# Reshaping a nanobody against a DUF5655 protein

A tyrosine sits on a loop of our target, a DUF5655 domain-containing protein from Nonomuraea, and three parts of a nanobody converge on it: the framework and the binding loops CDR2 and CDR3.

Target sequence: MDSWTVERHLDGKSAEVVGLYHRFIELAEGCGPFGYAVSKSAIVLKGTRRGFAGVVPGATGLKGFFDLRREVSDRRISRCDPYTKRLFVAQWSVSSAGDLDDEFAGWLREAYAVGQGAHLQGPPLR

Starting nanobody: QVQLQESGGGLVQAGGSLRLSCAASGQTFSDYSMGWFRQAPGKEREFVALILSWFYPEYYADSVQGRFTISRDNAETTVYLQMNSLKPEDTAVYYCAAVSRNGRLLEESFAYWGQGTQVTVSS

Predicted complex (target, then binder):
């Protein structure tokens, strides 16, 4: 059984990508406390109710996802699909610190709220 | 066209584990996103887990998050569902399903379905 860690995901990545990852984590820490669930697939950030975001360091940047209560559209979002009665998954990529702007931080904050169970209050999306 | 066959269901005590398999045959397995759904008696079929063909992270229903793990083996053309910490409310027929990579991810978009495998969790 392979054991995956954050360090293993960052191993071999450029200083720029490692820096970008740490900047992403700083934004997540600004939302509040969270845990990790690290697998081969991704570094997943967990709130009290569920995972809410994932990040995959790559050769030139980061790829990831947010669980969100709404559809979002942006040059950084490759797909945003409903996948449960209550959630969309937004798939994103970033390649520079400038991509981690206030709008991106806003999406991460919305995802954090999903991690804390915000989407379970009120009627389903459908 | 893809044909799907689930296996690995059975009777298990609460707190126990089971691993379901979904063997796929037909064209181009790697082009399909794969999902597990389940249906308990008298209830609507519900989403359980999803693994995409083009992006690695897996997605889960709220009720199974942290307990279930979906995975795929493209060389074996097989999808797995590892179910841990099972509860009586997990009792259901579990279905494997497939959607092409261009398809939407909701249940009604999945074009190919297995016959189902029964999982029964006793208290």
């Amino acid at each position: 059984m392979d054991s995956w860690t954050v360090e293993r995901h960052l191993d071999g990545k450029s200083a720029e990508v490692v820096g970008l990852y740490h900047r992403f984590i700083e934004l997540a820490e600004g939302c509040g406390p969270f845990g990790y669930a690290v697998s081969k697939s991704a570094i997943v950030l967990k709130g009290t109710r569920r995972g809410f975001a994932g990040v995959v360091p790559g050769a030139t940047g980061l790829k990831g996802f947010f669980d969100l209560r709404r559809e979002v559209s942006d040059r950084r979002i490759s797909r945003c699909d409903p996948y449960t009665k209550r959630l969309f998954v937004a798939q994103w990529s970033v390649s520079s610190a400038g991509d981690l702007d206030d709008e991106f931080a806003g999406w991460l904050r919305e995802a954090y709220a999903v991690g804390q169970g915000a989407h379970l209050q009120g009627p389903p999306l459908r | 066209q893809v044909q799907l066959q689930e296996s690995g269901g059975g009777l298990v005590q609460a707190g126990g584990s089971l691993r379901l398999s979904c063997a796929a045959s037909g064209q181009t397995f790697s082009d399909y996103s794969m999902g597990w759904f389940r249906q308990a008696p008298g209830k609507e079929r519900e989403f359980v887990a999803l693994i995409l063909s083009w992006f690695y992270p897996e997605y889960y229903a709220d009720s199974v998050q942290g307990r279930f793990t979906i995975s795929r083996d493209n060389a074996e053309t097989t999808v797995y569902l590892q179910m841990n910490s099972l509860k009586p409310e997990d009792t259901a027929v579990y279905y494997c399903a497939a959607v092409s990579r261009n398809g939407r991810l909701l249940e009604e978009s999945f074009a190919y379905w297995g016959q189902g495998t029964q999982v029964t969790v006793s208290s």

That tyrosine is target Y83. With target F65 and V89 it offers a nonpolar surface, while target R50, R79, D81 and R126 bring charge to the site. Numbering runs sequentially along each chain rather than following an antibody scheme.

Every structure and binding effect here is computed, not measured. Each mutant makes one or more swaps in the binder and is compared with the running best, initially the starting nanobody.

## R104W/L105R/E108L

In CDR3, R104 forms a salt bridge with target D81, L105 rests against that aspartate, and E108 grazes target R126. Does R104W/L105R/E108L reduce affinity?

Prediction: Yes, affinity seems to fall sharply. No reliable pose emerges, and the cost cannot be divided among three changes of charge.

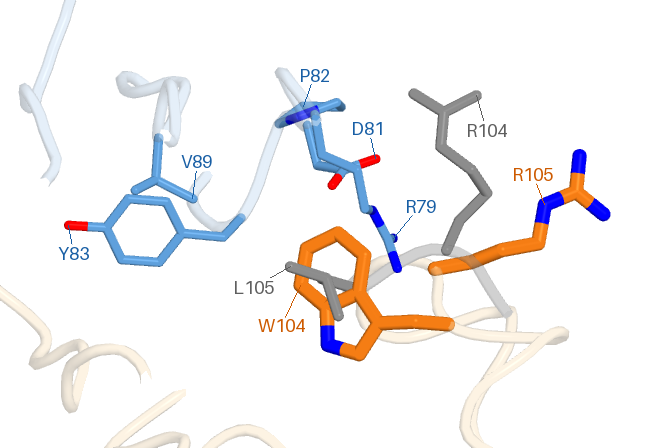
R104W and L105R laid onto the earlier pose near target R79, D81 and Y83, with old side chains gray, new ones orange and target residues blue. Here and below, any dashes link polar atoms that lie close in one sampled model; a bond that most other predictions lack is treated as absent in the text.

## L105F

Take binder L105 alone, lying against target D81. Does L105F improve binding, or is it a liability?

Prediction: It's a liability. The ring reaches target R79, D81, Y83 and V89, but binder Y59 loses its hydrogen bond to target Q91, and binder W54 and Y56 lose packing. The extra bulk may unsettle CDR2.

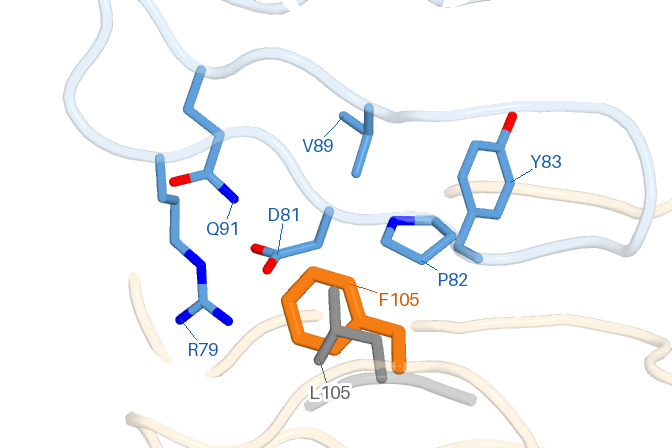
L105F among target R79, D81, Y83 and V89.

## L106F

Next door, binder L106 nestles against target P82, Y83 and R126. Would you expect L106F to keep, gain or lose binding?

Prediction: Likely to lose a great deal. The complex becomes uncertain. Both side chains are hydrophobic, so size or shape probably matters here.

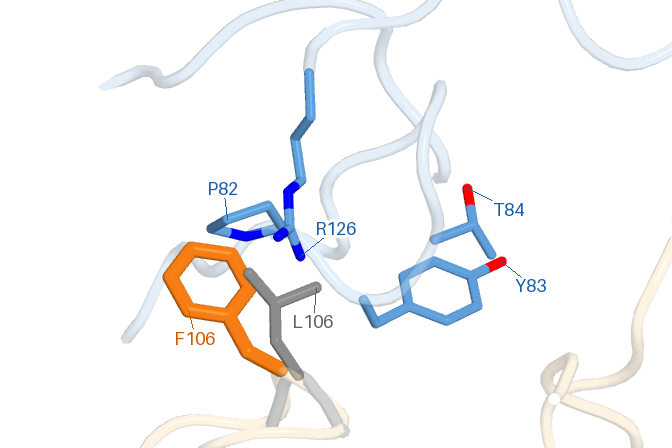
L106F beside target P82, Y83 and R126.

## W54V/L105F/L106D

In CDR2, W54 leans on target R79 and hydrogen-bonds to target Q91, while binder L105 and L106 cover target D81 through Y83. Does W54V/L105F/L106D reduce affinity?

Prediction: Yes, it seems to drop steeply, leaving no dependable pose. L105F is already unfavorable alone, and aspartate at 106 may add the cost of burying a charge.

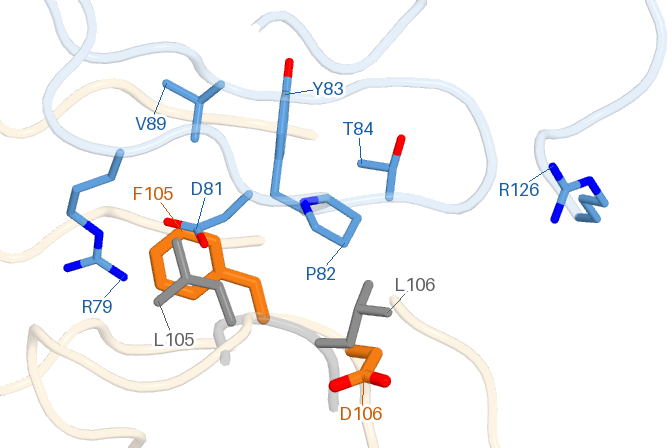
L105F and L106D near target D81, P82, Y83 and R126.

## P57A/E58T/N102G

In CDR2, P57 meets target F65 and E58 hydrogen-bonds to target S41; N102 in CDR3 has no lasting partner. Is P57A/E58T/N102G an improvement or a liability?

Prediction: It's a serious liability. The binder cannot be placed with confidence. A looser CDR2 with a shorter reach toward target S41 is one possible cause.

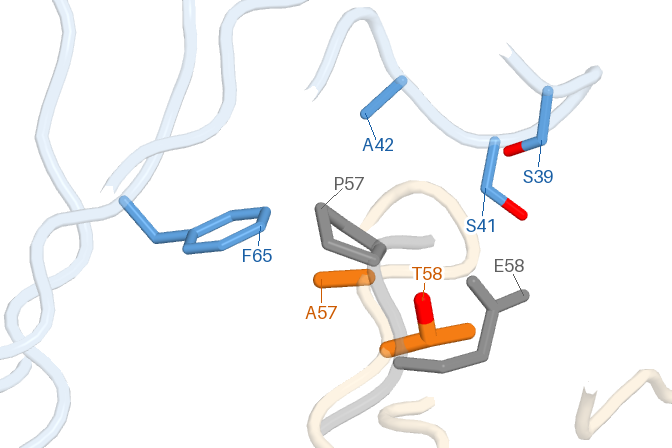
P57A and E58T near target S41, A42 and F65.

## L52F/R101P/L106K

L52 in CDR2 brushes target Q91. In CDR3, R101 makes a backbone hydrogen bond with target R79, and L106 contacts target P82, Y83 and R126. Should L52F/R101P/L106K keep, gain or lose binding?

Prediction: Likely to lose heavily, with no trustworthy pose. Proline restricts the backbone, and lysine may repel target R126, though neither effect is isolated.

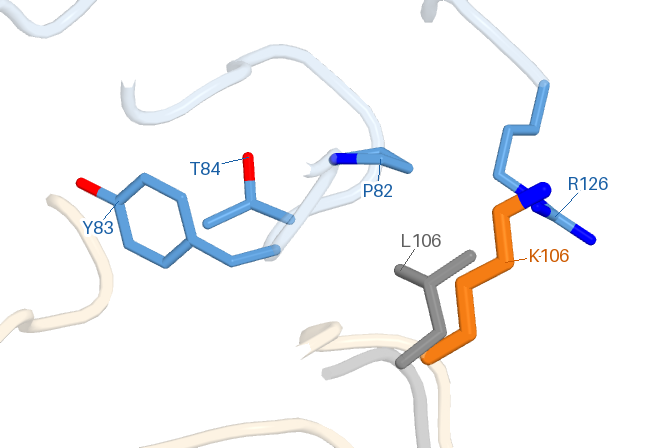
L106K laid onto the earlier pose beside target P82, Y83 and R126.

## R101W/G103W/R104Y

Binder R101 and G103 make backbone hydrogen bonds with target R79, and binder R104 pairs with target D81. Does R101W/G103W/R104Y weaken binding?

Prediction: Yes, affinity seems to decrease greatly. No clear pose results, perhaps because three aromatic side chains crowd a stretch of CDR3 that runs close to the target.

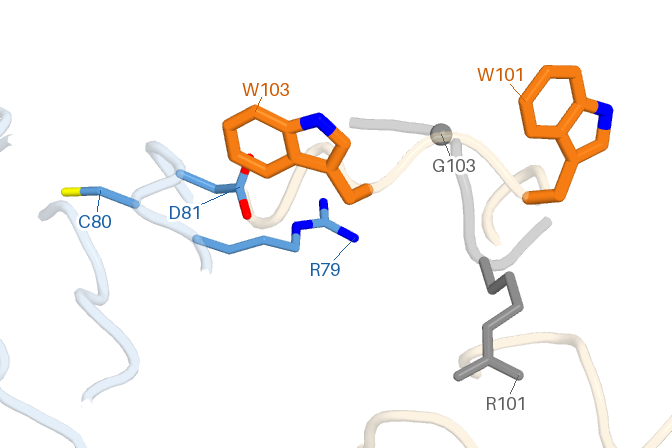
R101W and G103W laid onto the earlier pose along target R79, C80 and D81.

## L105Q

Binder L105 touches target D81, a charged neighbor. Does the polar swap L105Q help binding or harm it?

Prediction: It harms binding badly, and the pose is unresolved. Since phenylalanine also falls short, this position seems to prefer a nonpolar side chain of moderate size.

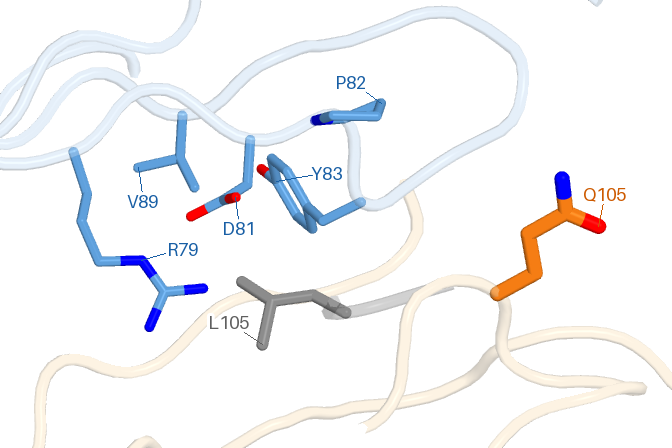
L105Q laid onto the earlier pose near target D81, Y83 and V89.

## Y59V

In CDR2, Y59 spans target F65, Y83 and V89 and hydrogen-bonds to target Q91. Will Y59V keep, gain or lose binding?

Prediction: Likely to lose much of it. No convincing complex appears; valine is probably too short to reach this nonpolar patch.

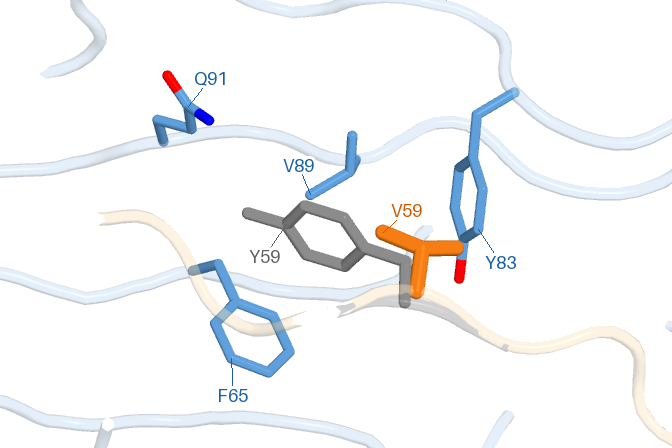
Y59V laid onto the earlier pose facing target F65, Y83, V89 and Q91.

## W54S/N102R/A111G

Binder W54 contacts target R79 and Q91, whereas N102 and A111 in CDR3 have no consistent partners. Does W54S/N102R/A111G reduce affinity?

Prediction: No, affinity seems to increase, and this mutant becomes the running best. None of the new residues holds the target steadily, and binder Y56 and R101 let go of target S41 and R79, respectively. The contacts neither explain the gain nor single out a swap.

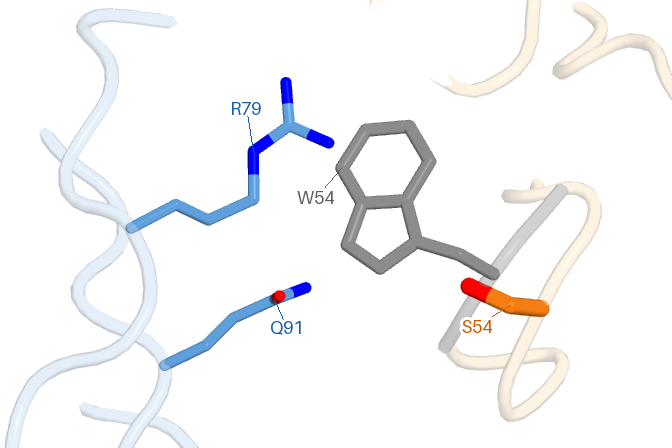
W54S near target R79 and Q91.

## P57A

In the running best, binder P57 only skims target S41. Does P57A improve binding, or is it a liability?

Prediction: It's a major liability. Alanine meets target F65 and binder R101 regains its backbone bond, but binder Y59 loses its hydrogen bond to target Q91. Proline's rigidity may help position CDR2 in this particular sequence.

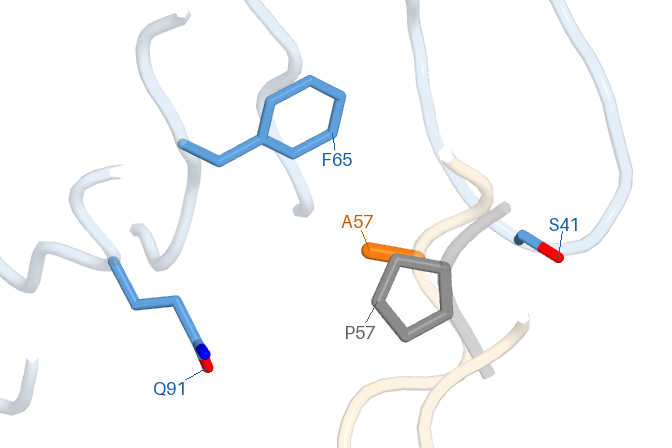
P57A near target S41, F65 and Q91.

## Y59M/R104G/S109D

Binder Y59 still engages target F65, Y83, V89 and Q91. In CDR3, R104 now merely brushes target R79, D81 and P82, and S109 has no regular contact. Would you expect Y59M/R104G/S109D to keep, gain or lose binding?

Prediction: Likely to lose substantially. Methionine retains target Y83 and V89 but not F65 or Q91, glycine grazes target R79, and aspartate finds no partner. Which swap matters most is unclear.

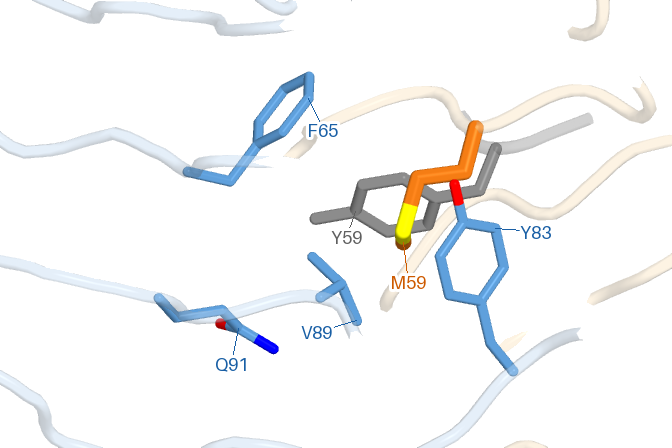
Y59M facing target F65, Y83, V89 and Q91.

## Y59L/G103R/R104T

Binder Y59 covers the nonpolar patch, G103 makes a backbone bond with target R79, and binder R104 touches the target lightly. Does Y59L/G103R/R104T lower affinity?

Prediction: Yes, it seems far lower, with no reliable pose. Position 103 may lack room for arginine, although the other swaps could contribute.

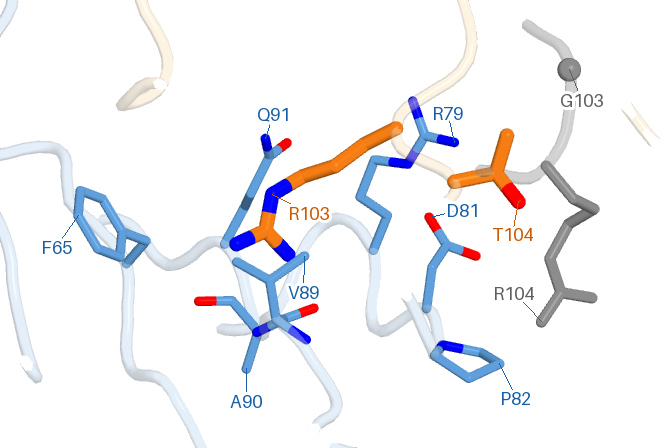
G103R and R104T laid onto the earlier pose near target R79, D81 and P82.

## R104G

Now consider binder R104 by itself, with its glancing contacts to target R79, D81 and P82. Is R104G an asset or a liability?

Prediction: It's a severe liability, and the binder's placement becomes doubtful. Such faint contacts don't account for that; glycine may leave this version of CDR3 too flexible.

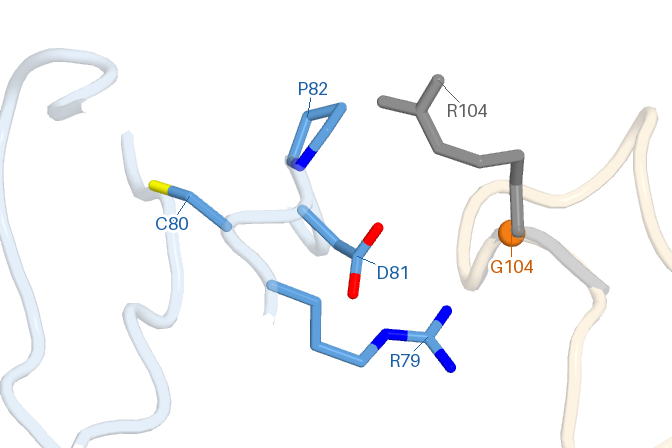
R104G beside target R79, D81 and P82.

## S33N

Over in CDR1, S33 makes no sustained contact with the target. Should S33N keep, gain or lose binding?

Prediction: Likely to gain, so S33N joins the running best. Asparagine just reaches target R79, and binder R101 recovers its backbone bond to that residue. The longer polar side chain may steady this corner of the interface.

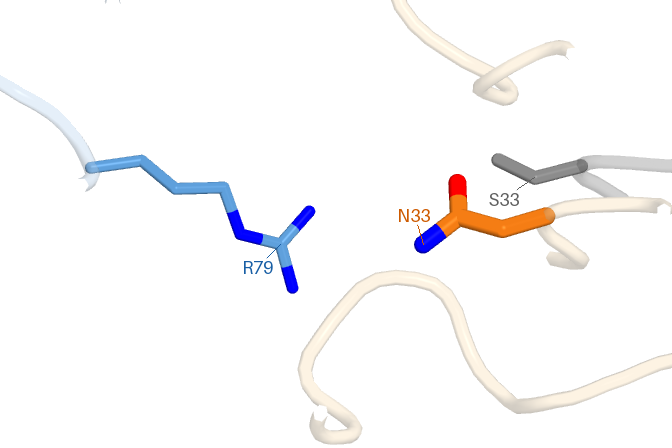
S33N near target R79.

## P57A/Y59M/R101K

Binder P57 now rests on target A42 and F65. Binder Y59 holds the nonpolar patch and target Q91, and binder R101 bonds to target R79. Does P57A/Y59M/R101K reduce affinity?

Prediction: No, affinity seems about steady, and the running best stands. Alanine contacts target F65, methionine contacts target Y83 and V89, and lysine preserves the backbone bond. Binder L52 and S54 pick up target Q91, possibly offsetting losses elsewhere.

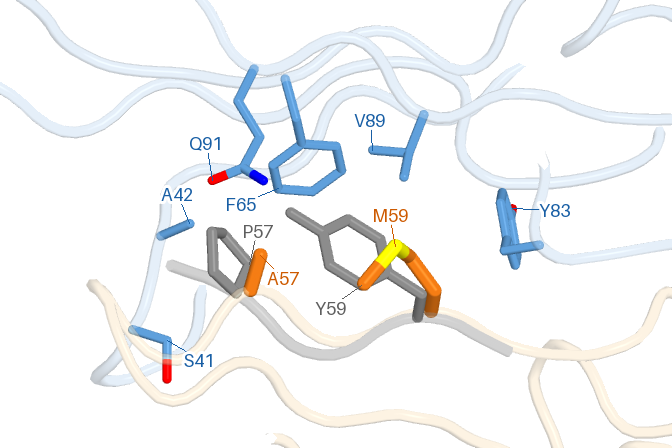
P57A and Y59M near target A42, F65, Y83 and V89.

## Y59M/R101K/R104G

Binder Y59 and R101 begin with those same contacts, and in this running best R104 again forms a salt bridge with target D81. Does Y59M/R101K/R104G improve binding, or is it a liability?

Prediction: It improves binding, and all three swaps carry forward. Methionine lies against target Y83 and V89, lysine keeps the backbone bond, and glycine gives up the salt bridge. Binder Y56 leaves target Q91 for target V56 and G64, so repacking of CDR2 may contribute. Remember that R104G alone fares poorly in an earlier background: its effect apparently depends on the surrounding sequence.

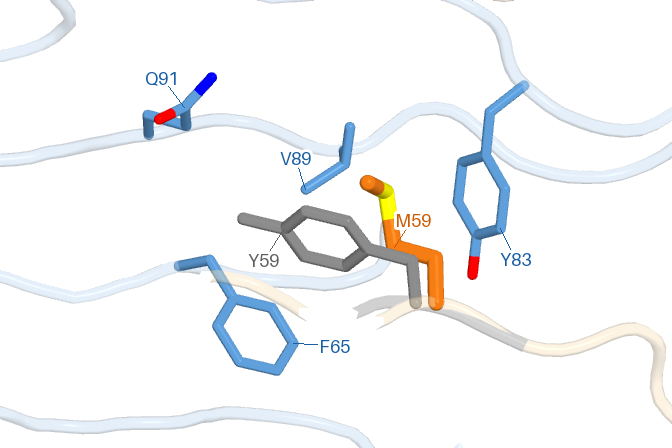
Y59M beside target F65, Y83, V89 and Q91.

## R102L

In CDR3, R102 makes only slight contact with target R79. Will R102L keep, gain or lose binding?

Prediction: Likely to lose a great deal, so arginine stays. Leucine grazes target R79 too, and binder Y56 slips off target V56. These small changes leave so large a loss unexplained.

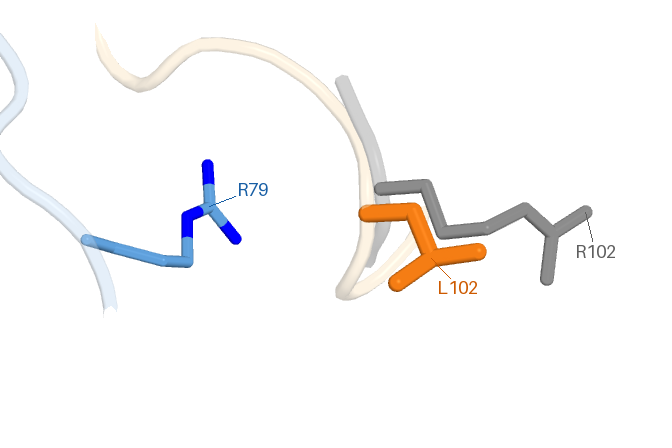
R102L near target R79.

## What the target wants

The best design overall carries S33N/W54S/Y59M/R101K/N102R/R104G/A111G. It is predicted to bind far better than the start, with a confidently modelled interface.

Final sequence: QVQLQESGGGLVQAGGSLRLSCAASGQTFSDYNMGWFRQAPGKEREFVALILSSFYPEMYADSVQGRFTISRDNAETTVYLQMNSLKPEDTAVYYCAAVSKRGGLLEESFGYWGQGTQVTVSS

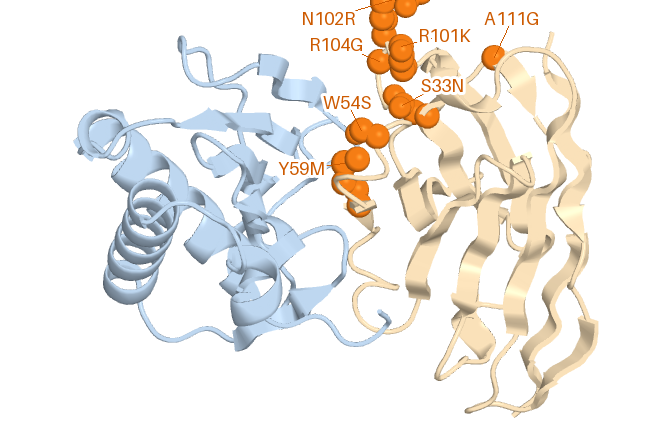
The whole final complex, with the target pale blue, the binder pale orange and side chains that differ from the start as orange spheres.

Around target Y83, the predictions favor well-fitted nonpolar side chains. Keep leucine at binder 105 and 106, avoiding phenylalanine at either and glutamine at 105. Binder 59 appears to need the reach of tyrosine or, with suitable accompanying swaps, methionine; avoid valine. Nearby, proline is the safer choice at binder 57, against target F65, while binder Y56 hydrogen-bonds to the backbone of target G54 and F65.

Polar contacts complete the modelled interface. Binder K101 and G103 make backbone bonds with target R79, binder E58 bonds to target S41, and binder E108 pairs with target R126. In the framework, F47 covers target Y83 and T84, while binder Y60, D62 and Q65 gather around target R50, the aspartate also engaging target H119. No mutant tests those framework residues or binder Y56.

Finally, the predictions favor asparagine over serine at binder 33 and arginine over leucine at 102, although both hardly meet the target. They accept glycine at binder 104 only in combination, and they disfavor loading 101, 103 and 104 with aromatics together. The favored binder covers target Y83 snugly and leaves the CDR3 backbone free to approach target R79.